# Reading a minibinder interface on a GrpB family protein

A lone cysteine, the only one in the target sequence, sat on a helix among tyrosine, leucine and lysine side chains. Together with a neighboring strand and nearby loops, that helix formed the site for a 77-residue minibinder against a GrpB family protein. Every structure and effect described here was computed by a predictive model, not measured.

The target sequence: MEVRLSDFDKDWRNMYLEECKIIKSILEDEVISFEHFGSTSIEGMKAKPVIDMMVIVKNIEKIDLFNDEFLSKGYDLAGEWGIKGRRLIRKGGINRTHHIHIYEQSNPER

The starting binder: QESLVEEIFEDFKRFAERVAKEKGIEVKVEQMYDEKTGNYFIMAYTEKGIAMVIYKDDDEGLRNAEDFKEAFERFLQ

The predicted pose of the binder on its target:
Amino acid sequence: MEVRLSDFDKDWRNMYLEECKIIKSILEDEVISFEHFGSTSIEGMKAKPVIDMMVIVKNIEKIDLFNDEFLSKGYDLAGEWGIKGRRLIRKGGINRTHHIHIYEQSNPER
Amino acid sequence: QESLVEEIFEDFKRFAERVAKEKGIEVKVEQMYDEKTGNYFIMAYTEKGIAMVIYKDDDEGLRNAEDFKEAFERFLQ
């Protein structure tokens, strides 16, 4: 099965990519990789979904050192939100655009 | 320099295509470079989603790019 990119998919892809760049500029070398699930399920949607993405980092405890920088860029910080060792941050306020799940690579809950 | 970054990309591409094929998943692997930041990107597009690494051409960045293979394999599981 081949994934096709439409104009709607291009907008979603750009939103994901731009967010990755911003998070990389904040967390720098703590980031191992970025993941977005469900890209193939976006085709045929009538409204833009909230982007659920994962950021895989080296040391989750060090991520807390960047909280002020996240806040200054307008993110909402939700802490673990029920999953031990996760950090959940969100973007978009009342018109939520991104849920960003930060996990240490070794975390079994990811 | 450029040749090491290219070797890492080609090596990842071969690895990703092999691992994805073993799981019956199609993958498209792309490379990108942003001159403004000096960042290289490797993107792996699959039906499960998109996995990506962003790295610079320095010791730590190249290590992160090598470590992406394990991260991608886990992403596919």

In the starting model, the binder's third strand ran along the target's strand, with backbone hydrogen bonds from binder Ile50 and Met52 to target His36 and Phe34. The binder's sheet turned side chains toward the helix carrying target Cys20, while the binder's second helix lay across the target's strand and loops. Each trial began from the best design so far, which we will call the working design.

## Phe41 to Trp, Ile50 to Tyr and Arg74 to Lys

With Phe41 to Trp, Ile50 to Tyr and Arg74 to Lys, the binder's predicted grip was looser than before. In the sheet, Phe41 had rested against target Leu17 and Lys21, and Ile50 against target Trp12 and Tyr16. On the second helix, Arg74 had hydrogen-bonded to the target backbone at Gln105 and Asn107.

The variant could not be placed reliably. Larger rings may have crowded the sheet, or lysine may have missed arginine's bonds, but no swap could be singled out. All were dropped.

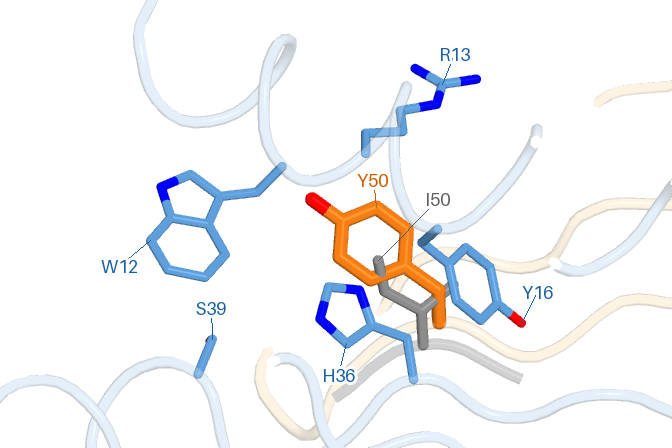
Ile50 to Tyr, with the old side chain in gray, the new one in orange, and target residues including Trp12, Tyr16 and His36 in blue. Dashes in these pictures mark polar contacts in a single prediction; the text goes by what most predictions agree on, which may be fewer bonds.

## Asp67 to Leu

In simulations of the complex, the Asp67 to Leu variant was predicted to bind far more favorably than the working design. The aspartate, on the second helix, had made no lasting target contact. Leucine settled against target Ile32, and binder Asn64 gained hydrogen bonds to the target backbone at Asp29 and Val31. A charged group is costly to bury beside an isoleucine, so a hydrocarbon side chain probably suited this patch better. Leu67 was carried forward.

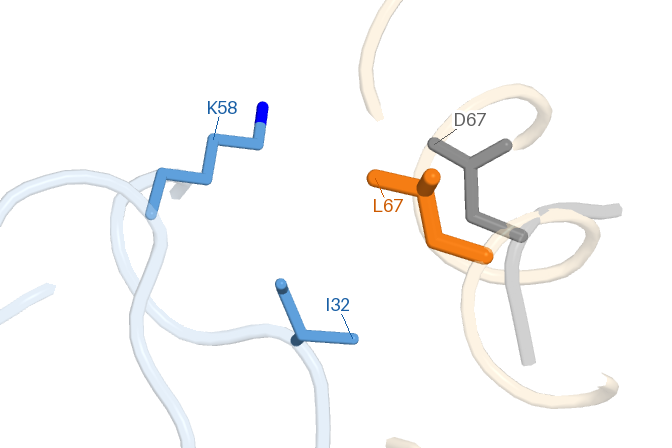
Asp67 to Leu, beside target Ile32 and Lys58.

## Ile25 to Leu

Put simply, Ile25 to Leu was predicted to leave the binder sticking much as before. This loop position had no persistent contact with the target in either form, so the interface had little reason to notice. The working design kept Ile25.

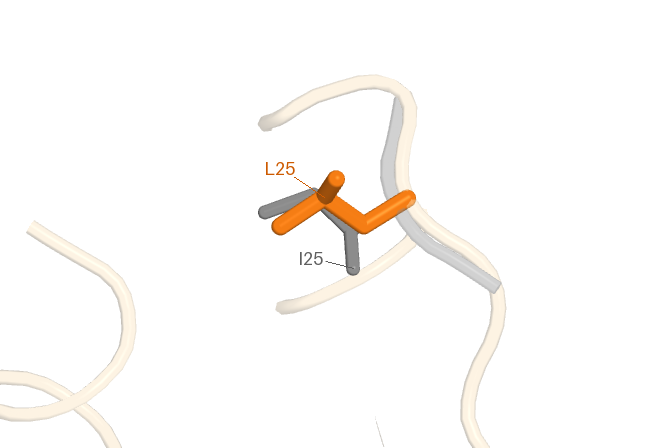
Ile25 to Leu, with no target residue near enough to draw.

## Ile54 to Gln

For Ile54 to Gln, the computed verdict was strongly destabilizing for binding. From the third strand, isoleucine had nestled among target Cys20, Lys24 and Phe34, with a backbone hydrogen bond to Lys24. With glutamine, the model found no dependable arrangement of the complex. A sulfur, a ring and a lysine's carbon stem make a largely nonpolar setting, which probably offered an amide little in return for the water it would lose. Ile54 stayed.

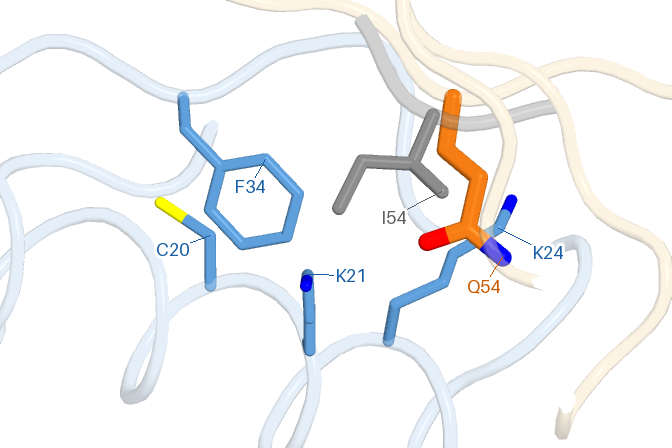
Ile54 to Gln, among target Cys20, Lys21, Lys24 and Phe34.

## Phe41 to Leu, Tyr45 to Gln and Glu47 to Arg

After Phe41 to Leu, Tyr45 to Gln and Glu47 to Arg, the modelled grip was about as tight as before. On the second strand, Leu41 only grazed target Leu17 and Lys21, and Gln45 gave up tyrosine's hydrogen bond and packing with target Arg13. Loop position 47 had no steady partner either way. Binder Ile54 picked up contact with target Lys21, which may have offset the losses. None of these swaps was kept.

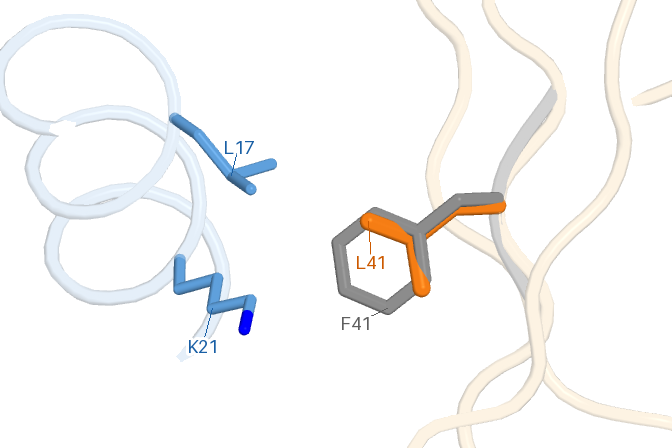
Phe41 to Leu, next to target Leu17 and Lys21.

## Phe75 to Ile

In complex with the target, the Phe75 to Ile variant was computed to bind far less favorably than the working design. Near the end of the second helix, phenylalanine had spanned target Glu35 and Phe37, whereas isoleucine reached only Glu35. Binder Arg74 gained a salt bridge to target Glu35 but lost its bond to the backbone of target Asn107. Isoleucine branches close to the backbone, and that shape may have disturbed how the helix end sat. Phe75 remained.

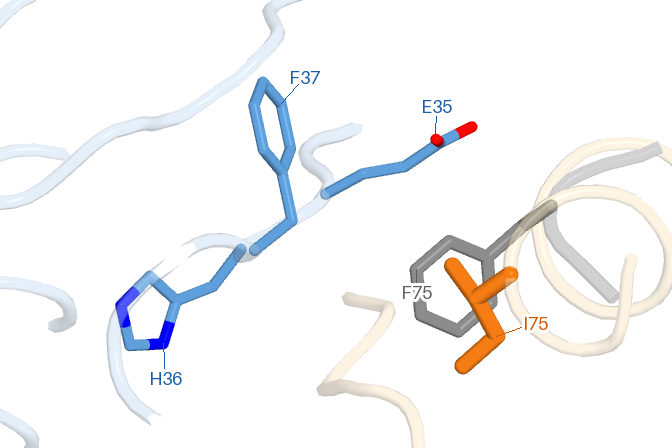
Phe75 to Ile, with target Glu35, His36 and Phe37.

## Asp59 to Lys

In short, Asp59 to Lys left the binder's expected hold about the same. The swap reversed a charge early in the second helix, but neither side chain engaged the target steadily. It was set aside in this trial.

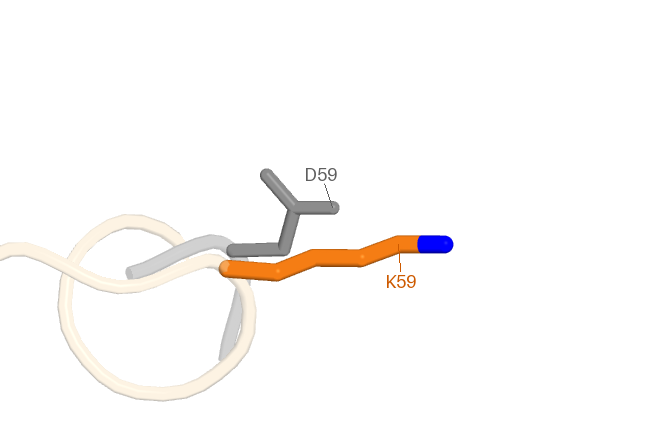
Asp59 to Lys, with no target residue within drawing range.

## Glu70 to Met

The predicted verdict on Glu70 to Met was neutral for binding. From the second helix, both residues merely brushed target Gln105, so trading a charge for a nonpolar chain apparently buried little. Glu70 stayed.

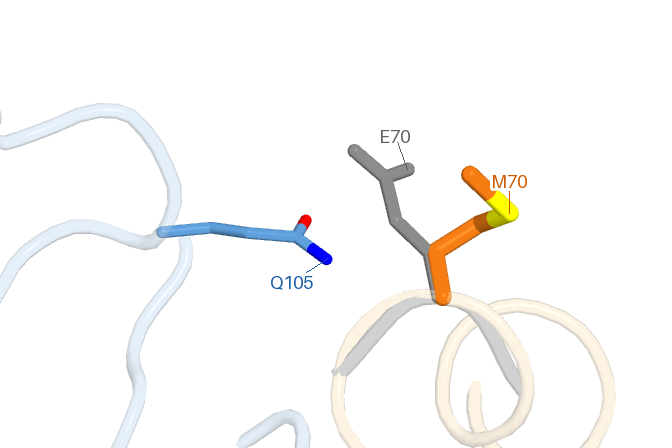
Glu70 to Met, near target Gln105.

## Phe68 to Trp

With Phe68 to Trp, the computed grip was tighter than before. Phenylalanine on the second helix had leaned on target Ser33. Tryptophan lay against target Ile32 and hydrogen-bonded to its backbone. Its ring carries an NH donor that phenylalanine lacks, which plausibly suited a spot offering both nonpolar surface and an available carbonyl.

Other contacts moved too. Binder Asp34 formed a salt bridge with target Lys21, and binder Val53 met target Ser33. Binder Glu60 left target Asp29 and Lys58 for Lys24, while binder Asn64 lost its bond to the Asp29 backbone. Trp68 joined the working design.

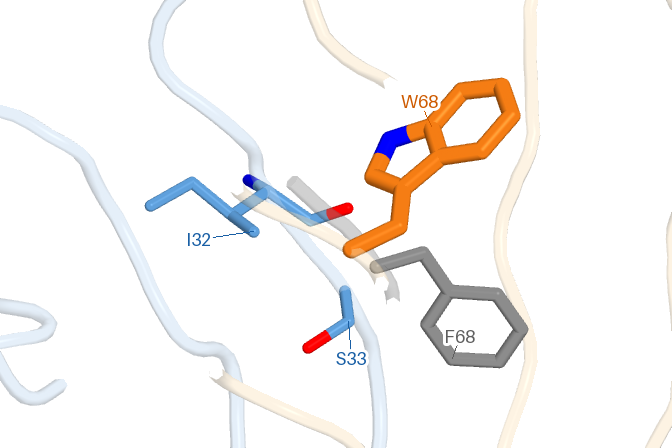
Phe68 to Trp, beside target Ile32 and Ser33.

## Asn64 to Tyr

In simulations, the Asn64 to Tyr variant was predicted to bind far less favorably than the working design. Asparagine on the second helix had hydrogen-bonded to target Asp29 and Lys58. Tyrosine bonded to Lys58 and the Asp29 backbone, and added contact with target Ile32. Farther off, binder Tyr45 gained a hydrogen bond to target Arg13, and binder Met32 lost target Leu17. These contacts did not readily explain so large a drop, though the bulky ring may have shifted the fit. Asn64 was retained.

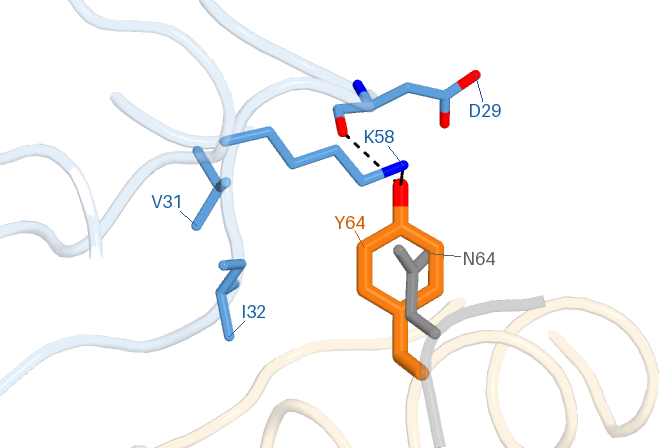
Asn64 to Tyr, with target Asp29, Val31, Ile32 and Lys58.

## Ile54 to Val, Leu67 to Ile and Phe75 to Tyr

Put simply, Ile54 to Val, Leu67 to Ile and Phe75 to Tyr were together predicted to make the binder stick far less tightly. Ile54 had occupied the patch around target Cys20, Leu67 had touched target Ile32 and Lys58, and Phe75 had covered target Glu35 and Phe37. No trustworthy placement emerged afterward. Each swap looked conservative, but they altered separate packing sites at once, and their shares of the loss stayed unknown. All were discarded.

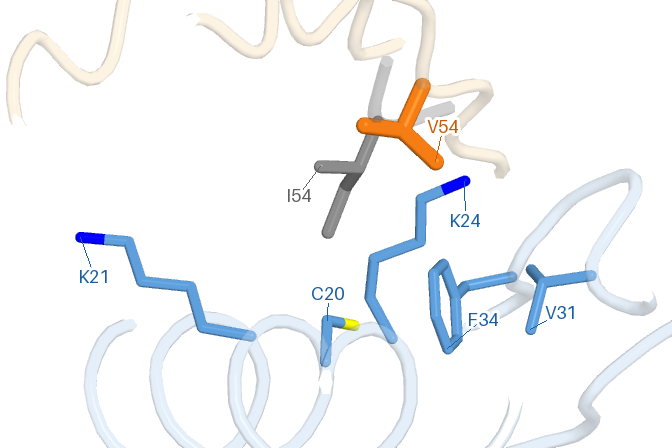
Ile54 to Val, with target residues including Cys20, Lys24 and Phe34.

## Lys48 to Arg, Val53 to Thr and Glu70 to Leu

For Lys48 to Arg, Val53 to Thr and Glu70 to Leu, the modelled verdict was neutral for binding. Loop residue 48 kept its bond to target Gly38, a link between backbones that needs no particular side chain. On the third strand, Thr53 exchanged valine's contact with target Ser33 for a hydrogen bond to the backbone of target Ile32. Leu70 only skimmed target Gln105, where glutamate had by now been resting, and binder Met32 lost target Leu17. The changes seemingly balanced, and the working design stood.

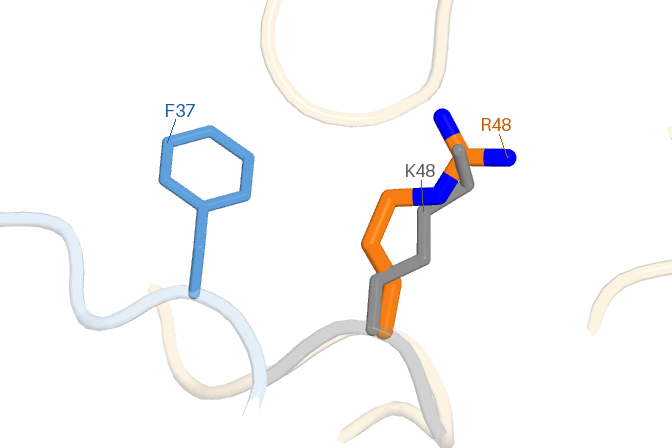
Lys48 to Arg, near target Phe37.

## Ile54 to Met, Glu70 to Lys and Ala71 to Ile

With Ile54 to Met, Glu70 to Lys and Ala71 to Ile, the predicted grip was far looser than before. Met54 kept isoleucine's packing partners and added target Lys21, but lacked the backbone bond to target Lys24. Lys70 lost touch with target Gln105. On the same helix, Ile71 pressed against target Ile56 and Gln105, where alanine had only lightly met the surface.

Binder Met52 traded target Leu17 for Phe34, binder Leu67 lost its backbone bond to target Gln105, and binder Phe75 lost target Phe37. Added bulk may have wedged the surfaces out of alignment, although no swap was isolated. None was carried forward.

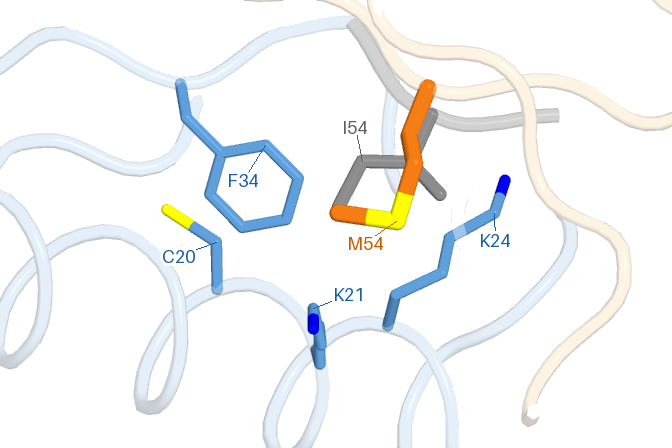
Ile54 to Met, among target Cys20, Lys21, Lys24 and Phe34.

## Glu2 to Met, Ala51 to Phe and Asp59 to Lys

The variant with Glu2 to Met, Ala51 to Phe and Asp59 to Lys was predicted to bind more favorably than the working design. On the third strand, alanine had scarcely reached target Phe34, while the new ring lay against target Ser33. Positions 2, near the chain's start, and 59 made no stable target contact before or after, and Asp59 to Lys alone had been neutral earlier. Extra surface covered by Phe51 was therefore a plausible explanation, but the gain could be assigned only to the group. All three swaps entered the working design.

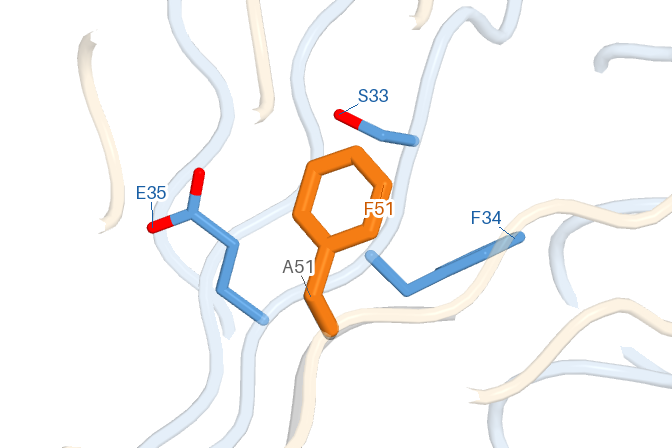
Ala51 to Phe, alongside target Ser33, Phe34 and Glu35.

## Phe75 to Met

In plain terms, Phe75 to Met was expected to leave the binder sticking about as before. By this stage the ring rested only against target Glu35, and methionine did likewise. Binder Tyr45 gained contact with target Arg13, while binder Lys48 lost its backbone bond to target Gly38. Unlike isoleucine, methionine is long and unbranched, which suggested that shape mattered more here than aromatic character, though the two were tried in different backgrounds. Phe75 stayed.

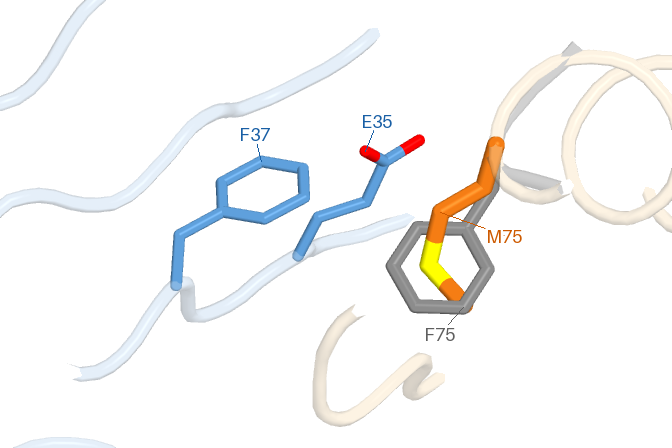
Phe75 to Met, with target Glu35 and Phe37.

## Ile54 to Leu

The computed verdict on Ile54 to Leu was neutral for binding. Leucine preserved the contacts with target Cys20, Lys24 and Phe34, including the backbone hydrogen bond, and also reached target Lys21. Set beside glutamine, this suggested that the patch accepted a new shape if the side chain stayed nonpolar and similar in size. The working design kept Ile54.

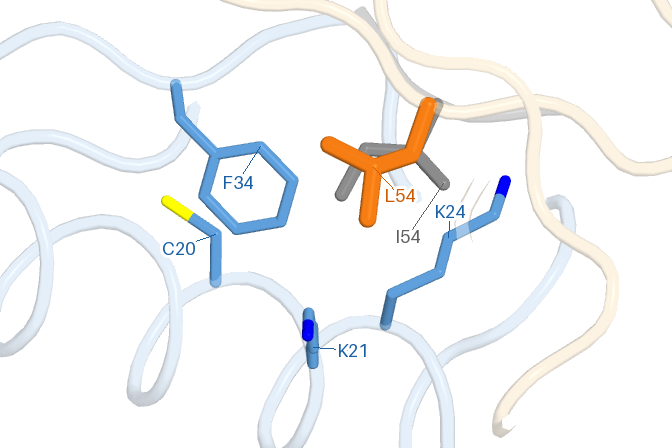
Ile54 to Leu, among target Cys20, Lys21, Lys24 and Phe34.

## Ile54 to Trp, Leu67 to Trp and Glu70 to Ser

After Ile54 to Trp, Leu67 to Trp and Glu70 to Ser, the modelled grip was looser than before. Trp54 touched target Lys21, Lys24 and Phe34 but lost Cys20 and the backbone bond to Lys24. Trp67 kept target Ile32 and Lys58, and leaned on target Gln105 instead of bonding to it. Ser70 replaced glutamate's packing on Gln105 with a hydrogen bond.

Binder Asp34 and Phe41 both lost target Lys21, and binder Lys48 lost target Gly38. The large rings may have held the proteins apart, but the swaps were not tested separately. All were dropped.

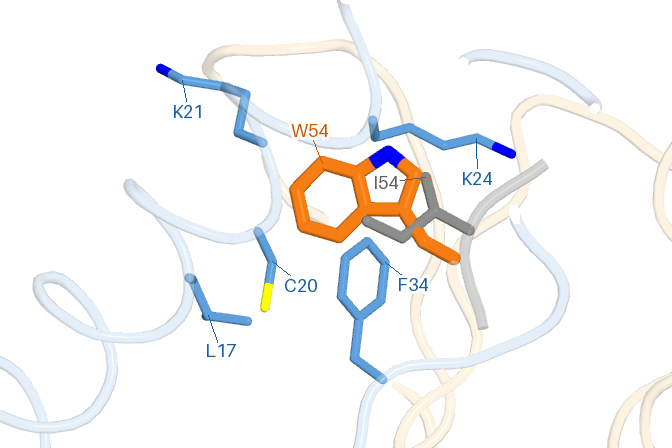
Ile54 to Trp, with target Leu17, Cys20, Lys21, Lys24 and Phe34.

## Glu2 to Met, Ala51 to Phe, Asp59 to Lys, Asp67 to Leu and Phe68 to Trp together

The best design overall carried these five swaps. It was predicted to bind far better than the start, with a confidently modelled interface.

Its sequence: QMSLVEEIFEDFKRFAERVAKEKGIEVKVEQMYDEKTGNYFIMAYTEKGIFMVIYKDDKEGLRNAELWKEAFERFLQ

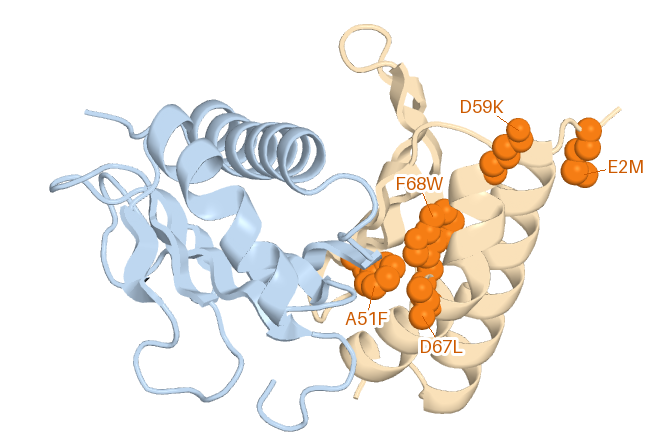
The whole final complex, with the target in pale blue, the binder in pale orange and the side chains that differ from the start as orange spheres.

So what did this target want? The predictions favored a binder strand paired with target His36 and Phe34 through the backbones of Ile50 and Met52, with nonpolar side chains facing target Tyr16, Leu17 and Cys20. At binder position 54 they favored isoleucine or leucine. Phenylalanine at 51 belonged to a favored combination, though it was never tried alone.

Along the binder's second helix, they favored leucine at 67 and tryptophan at 68 around target Ile32, a small hydrogen-bonding asparagine at 64 between target Asp29 and Lys58, and phenylalanine or methionine at 75 against target Glu35. Single swaps at binder positions 25, 59 and 70 made little difference.

The predictions argued against glutamine at 54, tyrosine at 64, aspartate at 67 and isoleucine at 75. With less certainty about the individual causes, they also argued against adding bulk at several closely fitted positions at once.